User: The target is a bacterial DUF6471 domain-containing protein.

Target sequence: MYTILVSIRRYLHEEKNLFPFIRAELAKRNMTLEDLADSMKEMGIIKVSASSLSNKLNGHRNFLPDEMLVISKILDSDINLLFFNIEYTKRIQCS

Starting nanobody, numbered sequentially: QVQLVESGGGLVQAEGSLRLSCLVSGDFSINAEMGWYRQAPGKQREFVARILSSGKLDYADSVRGRFTISKDNSKKTLYLQMGSLQPEDTAVYYCRLLYLGDYWGQGTQVTVSS

Predicted starting complex, target first:
Amino acid sequence: MYTILVSIRRYLHEEKNLFPFIRAELAKRNMTLEDLADSMKEMGIIKVSASSLSNKLNGHRNFLPDEMLVISKILDSDINLLFFNIEYTKRIQCS
Amino acid sequence: QVQLVESGGGLVQAEGSLRLSCLVSGDFSINAEMGWYRQAPGKQREFVARILSSGKLDYADSVRGRFTISKDNSKKTLYLQMGSLQPEDTAVYYCRLLYLGDYWGQGTQVTVSS
């Protein structure tokens, strides 16, 4: 019998650093916002630019659901961590 | 739709070389991001190398200087030239394409013996 345990951690952020995990993944991968915009266009997000992404990262515009999904694929990262600063830890326990 | 087929895996001695190929079929943009990932038994799948839509190359630190990613657009083929192979490089290697979707191949086994 298996028991699935789920732990939730919410990370705080400062107002001027709204999406710290997106910014961290971009830096880790040496990606500019132009690189991200180009990849998003290839995924079908036609109206995207470095400046529009900057506005969204700074809280002047919201990310749309399709944008969130595509960015999570491009950064190969959990959408909950990237956009909601929430980490779920899943643990399978054998009895 | 798009399909990806890896080939070129196998058994090789430490310090040896292999070249992996990924044939992409279907309609896709030559500017689409393509890359290689790998998964060893009991481990999470990890990034190896990719070509960004801009043409910029990106490598995991563990393979930088030993592996070279490239592509031939006329053959619709992505390559990974792997040199100075070590037992730690043993894994199933997957090709990935990000174009109007997230596409993965079935993987090719690379085994590096000591």
């Amino acid at each position: 019998m298996y028991t699935i345990l789920v732990s939730i951690r919410r990370y705080l952020h400062e107002e001027k650093n709204l999406f710290p995990f997106i910014r961290a993944e971009l830096a880790k991968r040496n990606m500019t916002l132009e690189d991200l915009a180009d990849s998003m266009k290839e995924m079908g997000i036609i109206k995207v630019s470095a400046s529009s992404l900057s506005n969204k990262l700074n809280g002047h515009r919201n990310f749309l659901p399709d944008e969130m999904l595509v960015i999570s694929k491009i950064l190969d990262s959990d959408i909950n961590l990237l956009f909601f600063n929430i980490e779920y830890t899943k643990r399978i326990q054998c009895s | 739709q798009v399909q990806l087929v890896e080939s070129g895996g196998g058994l090789v001695q430490a310090e040896g070389s292999l070249r992996l190929s990924c044939l992409v079929s279907g309609d896709f943009s030559i500017n689409a991001e393509m890359g290689w990932y790998r998964q060893a038994p009991g481990k999470q799948r990890e990034f190896v190398a990719r070509i960004l839509s801009s043409g910029k190359l990106d490598y995991a630190d563990s393979v930088r200087g030993r592996f070279t990613i490239s592509k031939d657009n006329s053959k619709k083929t992505l390559y990974l030239q792997m040199g100075s192979l070590q037992p730690e490089d043993t894994a199933v290697y997957y090709c990935r394409l990000l174009y109007l979707g997230d596409y993965w191949g079935q993987g090719t086994q690379v085994t590096v013996s000591s």

Expert: Every structure and binding outcome here is computed rather than measured.

User: Say we engineer p.Ser53Asn into the binder. Gain, loss, or no real change in predicted binding?

Expert: A large loss. Ser53, in CDR2, rests against the target's Asp38, whereas the mutant cannot be placed reliably on the target. The larger amide may not fit there.

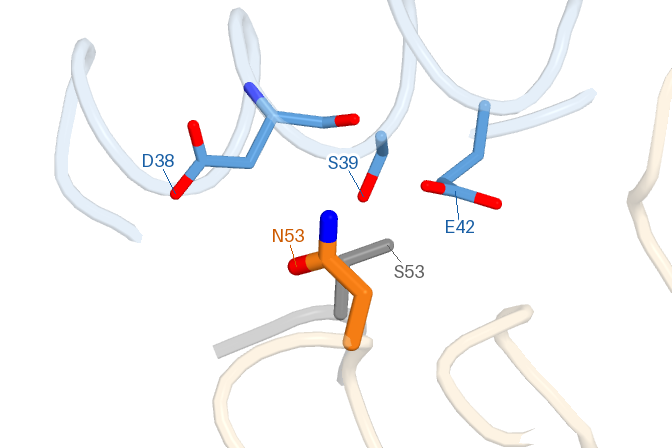
Binder p.Ser53Asn near target Asp38, Ser39 and Glu42, with the old side chain gray, the new one orange and target residues blue. The close-ups each come from a single predicted structure, whose polar contacts are dashed; only those that persist from model to model count as bonds in the text.

User: Does the p.Lys56Leu mutant enhance predicted binding?

Expert: No, it reduces it sharply. Lys56, in CDR2, forms a salt bridge with the target's Asp35 and a hydrogen bond to its Asn30 backbone. Leucine's side chain can make neither, which probably explains why no dependable complex emerges.

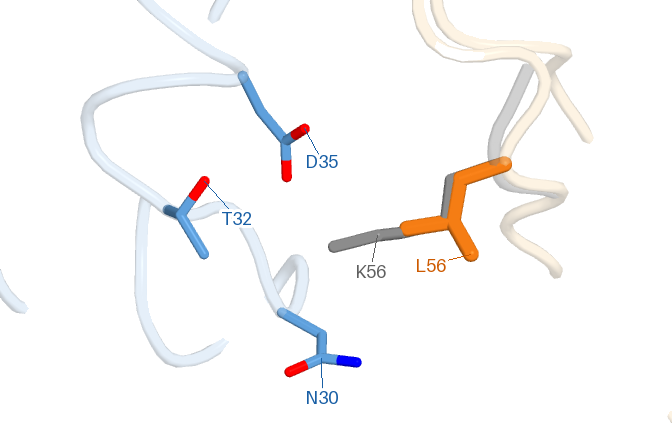
Binder p.Lys56Leu, laid onto the earlier design's pose, near target Asn30, Thr32 and Asp35.

User: Would swapping the running best for p.Leu52Ile improve our predicted hit?

Expert: Yes, an improvement, and it becomes the running best. Leu52, in CDR2, lies against the target's Asp35, and isoleucine adds contact with its Met31. Branching nearer the backbone seems to suit this surface, although the binder's Glu33 loses a hydrogen bond to target Ser39.

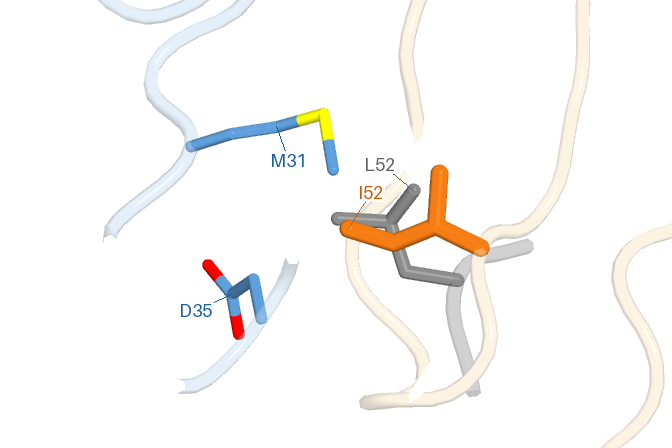
Binder p.Leu52Ile near target Met31 and Asp35.

User: Up, down, or flat: predicted binding after p.Tyr99Asn?

Expert: Down. Either residue at this CDR3 position only grazes the target's Glu42 and Met43, so the effect looks indirect. Binder Leu100 gains contact with Met43 but loses its backbone hydrogen bond to Glu42, while binder Arg50 and Asp102 stop packing against target Arg29 and Lys73, respectively. The tyrosine may help position the loop.

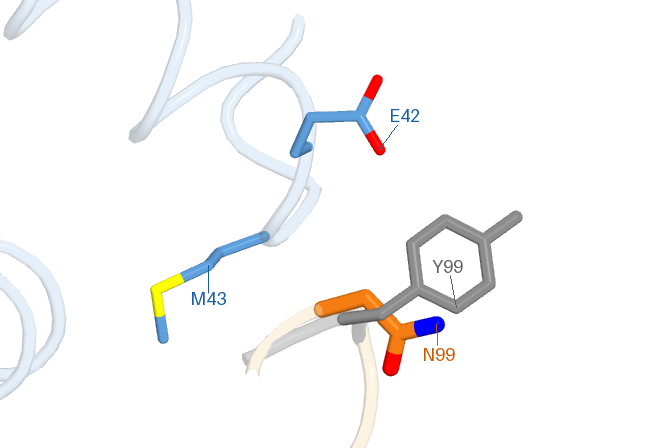
Binder p.Tyr99Asn near target Glu42 and Met43.

User: Say we engineer p.Ser53Asn again, now alongside Ile52. Predicted gain, loss, or no real change?

Expert: A large loss again. Serine still sits against the target's Asp38, and asparagine again leaves the binder's placement uncertain. The neighboring isoleucine does not rescue it.

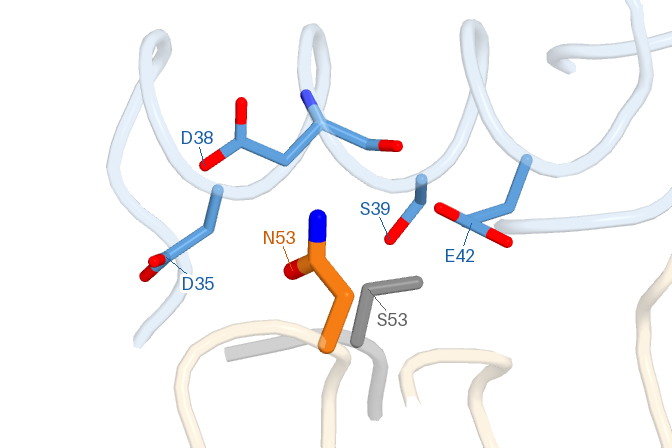
Binder p.Ser53Asn near target Asp35, Asp38, Ser39 and Glu42.

User: Is the p.Leu100Phe mutant expected to enhance binding?

Expert: No, it is expected to reduce it. Leu100, in CDR3, makes a backbone-to-backbone hydrogen bond with the target's Glu42. Phenylalanine leans on target Met43 and Gly44, but that bond disappears. Accommodating the ring may pull the backbone out of alignment.

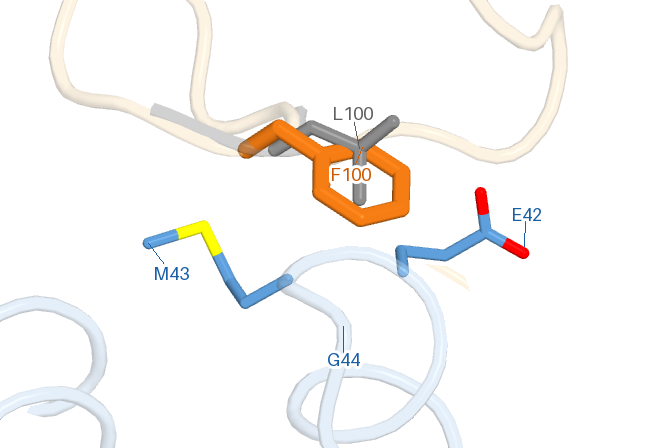
Binder p.Leu100Phe near target Glu42, Met43 and Gly44.

User: Would swapping the running best for p.Glu33Asp improve the hit?

Expert: Yes, a predicted improvement, so it is carried forward. Glu33, in CDR1, only brushes the target's Ser39 and Ile74, whereas aspartate hydrogen-bonds to Ser39. The shorter side chain apparently places its oxygen better, outweighing a lost hydrogen bond between binder Arg50 and the Ile74 backbone.

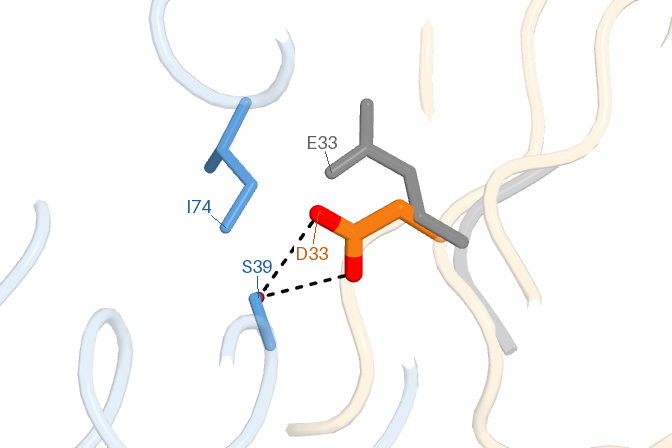
Binder p.Glu33Asp near target Ser39 and Ile74.

User: Up, down, or flat: modelled binding after p.Arg96Leu?

Expert: Far down. Arg96, in CDR3, forms a salt bridge with the target's Asp76, and the mutant finds no convincing position. Leucine lacks both the charge and the reach that this carboxylate probably calls for.

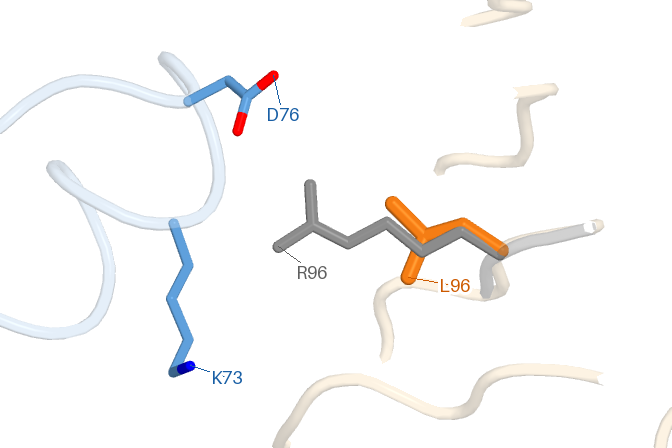
Binder p.Arg96Leu, laid onto the earlier design's pose, near target Lys73 and Asp76.

User: Say we introduce p.Asp102Gln. Gain, loss, or no real change in computed binding?

Expert: No real change, so Asp102 stays. This CDR3 aspartate lies against the target's Lys73 and forms a salt bridge with it, while glutamine hardly reaches it. Two new interactions may compensate: binder Arg50 pairs with target Asp76, and binder Arg96 hydrogen-bonds to the Lys73 backbone.

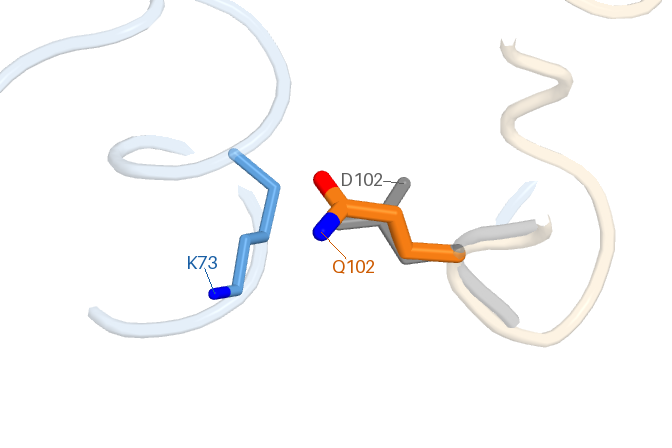
Binder p.Asp102Gln near target Lys73.

User: Does the p.Asp58Tyr mutant enhance predicted binding?

Expert: Yes, it enhances it and becomes the running best. Asp58, in CDR2, scarcely meets the target's Arg29, whereas tyrosine rests against both Lys28 and Arg29. An aromatic ring suits their long, positively charged side chains. Binder Arg50 also regains its hydrogen bond to the target's Ile74 backbone and forms a salt bridge with Asp76, so the benefit may be partly indirect.

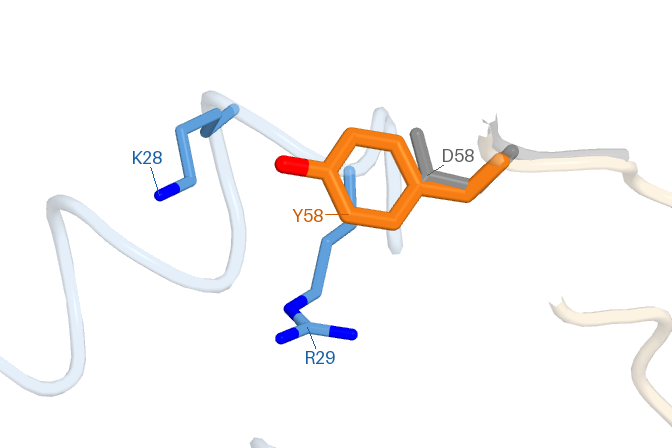
Binder p.Asp58Tyr near target Lys28 and Arg29.

User: Would swapping in p.Tyr99Asp improve our predicted hit?

Expert: No, a major setback. Tyr99 now lies against the target's Glu42, and with aspartate the complex is unresolved. As with asparagine, losing the ring may unsettle CDR3, and a negative charge beside Glu42 could add repulsion.

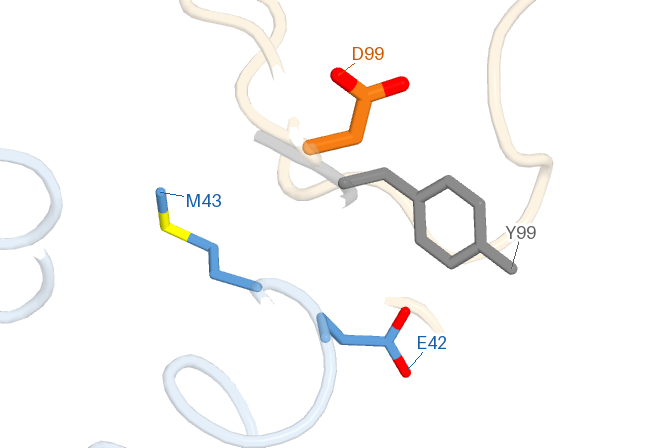
Binder p.Tyr99Asp near target Glu42 and Met43.

User: Up, down, or flat: expected binding after p.Asp33Ile?

Expert: Sharply down. Isoleucine contacts the target's Ser39 and Ile74 but cannot keep aspartate's hydrogen bond to Ser39. Binder Arg50 also loses its salt bridge with target Asp76, and binder Leu98 its contact with Ile74. Nonpolar packing seems a poor substitute for the polar link.

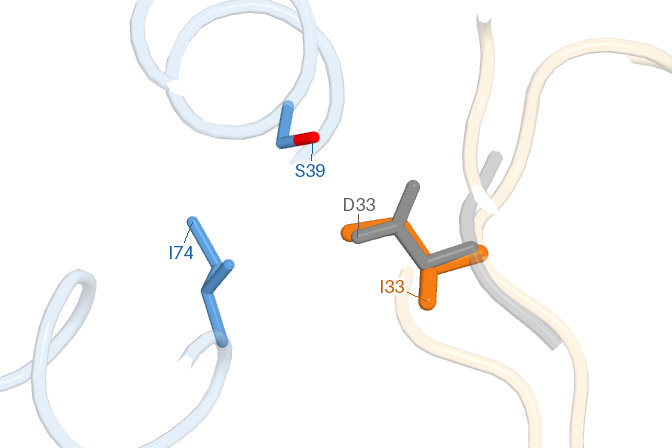
Binder p.Asp33Ile near target Ser39 and Ile74.

User: Say we engineer in p.Asp102Tyr. Predicted gain, loss, or no real change?

Expert: A large loss. Aspartate pairs with the target's Lys73, while the tyrosine mutant has no trustworthy placement. Since glutamine is tolerated without that salt bridge, the ring's bulk is a likelier cause than the missing charge alone.

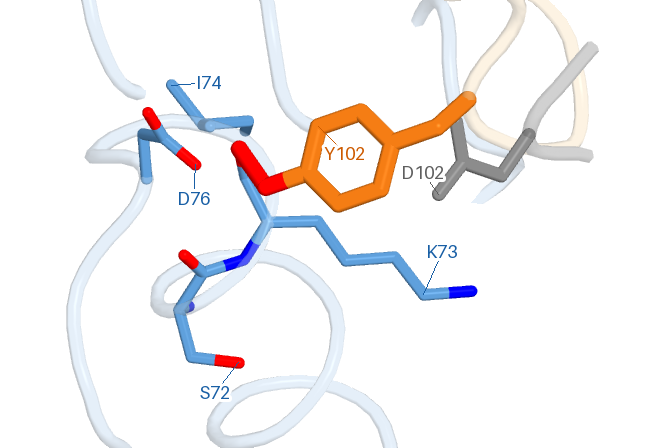
Binder p.Asp102Tyr near target Ser72, Lys73, Ile74 and Asp76.

User: Does the p.Ile52Ser mutant enhance modelled binding?

Expert: No, it greatly reduces it, and the binder's position becomes unclear. Ile52 covers the target's Met31 and Asp35, and small, polar serine probably cannot supply that nonpolar surface.

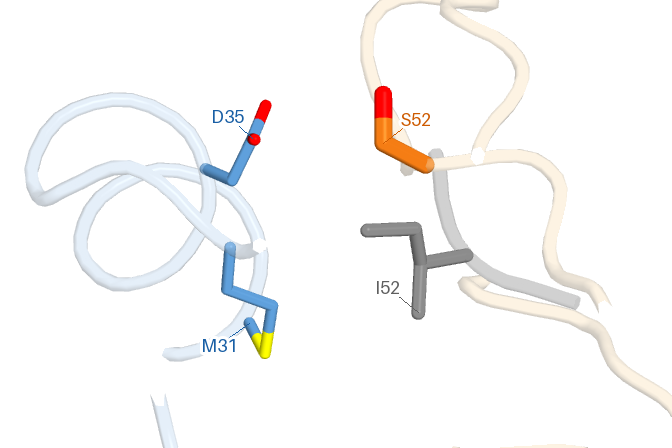
Binder p.Ile52Ser near target Met31 and Asp35.

User: Would swapping the running best for p.Ile52Lys improve the hit?

Expert: No, a severe predicted setback, with no reliable complex. Lysine could in principle pair with the target's Asp35, but it gives up isoleucine's compact shape against Met31. Together with serine, this suggests the position needs a hydrophobic side chain.

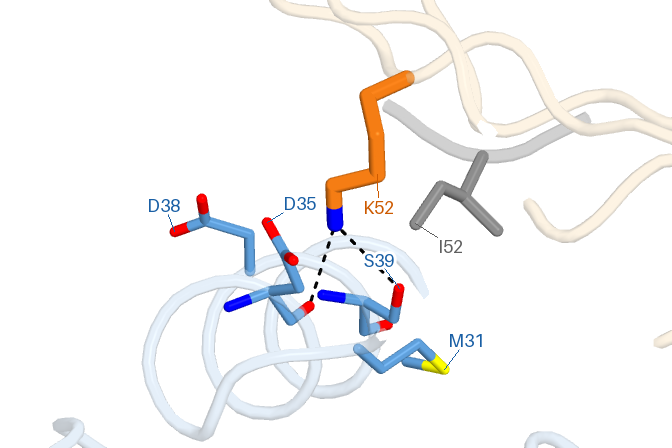
Binder p.Ile52Lys near target Met31, Asp35, Asp38 and Ser39.

User: Up, down, or flat: predicted binding after p.Asp33Asn?

Expert: Flat, so Asp33 stays. Both residues hydrogen-bond to the target's Ser39. Given the glutamate and isoleucine results, a short side chain able to make that bond seems to matter more than charge.

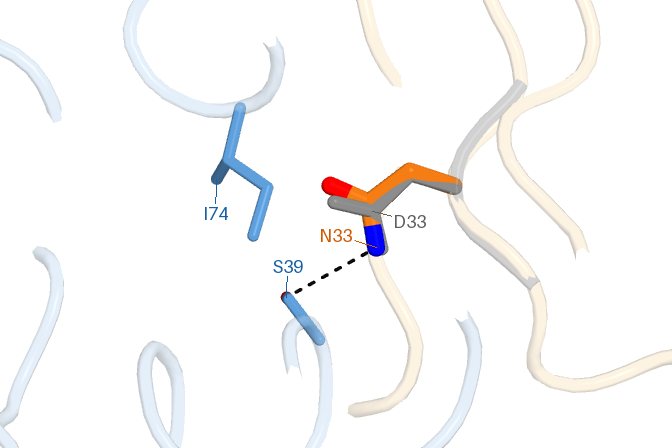
Binder p.Asp33Asn near target Ser39 and Ile74.

User: Say we engineer in p.Leu100Gly. Gain, loss, or no real change in expected binding?

Expert: A large loss, with no credible arrangement on the target. Leu100 bonds to the target's Glu42 through its backbone, which glycine also has, so that contact alone doesn't explain the result. Glycine may loosen the loop, whereas phenylalanine may distort it.

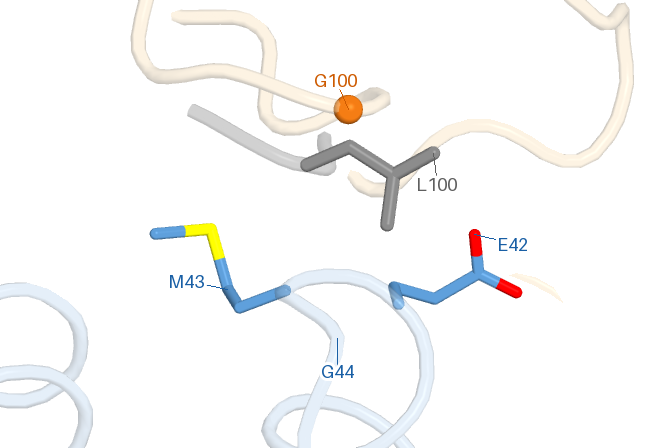
Binder p.Leu100Gly near target Glu42, Met43 and Gly44.

User: Which design is best overall?

Expert: The one carrying p.Glu33Asp/p.Leu52Ile/p.Asp58Tyr. It is predicted to bind far better than the start, with a confidently modelled interface.

Final sequence: QVQLVESGGGLVQAEGSLRLSCLVSGDFSINADMGWYRQAPGKQREFVARIISSGKLYYADSVRGRFTISKDNSKKTLYLQMGSLQPEDTAVYYCRLLYLGDYWGQGTQVTVSS

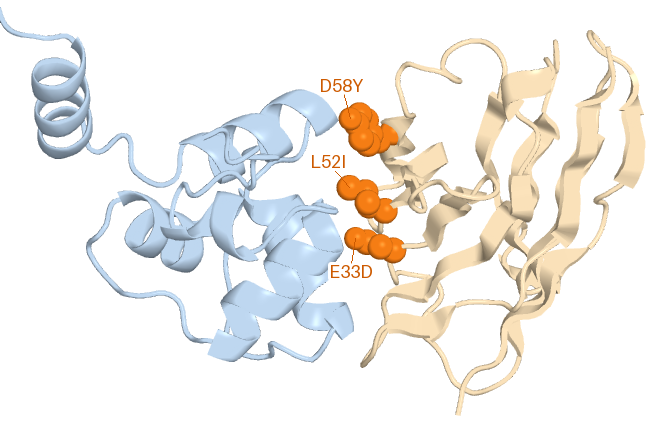
The whole final complex, with the target pale blue, the binder pale orange and side chains that differ from the start as orange spheres.

User: What does this target want from a binder?

Expert: The predictions favor positive charges facing its aspartates: binder Lys56 at target Asp35, and binder Arg96, joined by Arg50, at target Asp76. They also favor compact, hydrophobic Ile52 against the target's Met31, aromatic Tyr58 against its Lys28 and Arg29, and a short hydrogen-bonding Asp or Asn at binder position 33 for its Ser39.

Elsewhere in the binder, they favor small Ser53, Tyr99 and Leu100 beside the target's Glu42, and Asp or Gln at 102 near its Lys73. Binder Ser29, Tyr37, Ser54 and Leu98 also make contacts, but their preferences are untested.

The binder changes to avoid, by these predictions, are leucine at 56 or 96, serine or lysine at 52, asparagine at 53, isoleucine at 33, small polar residues at 99, glycine or phenylalanine at 100, and tyrosine at 102.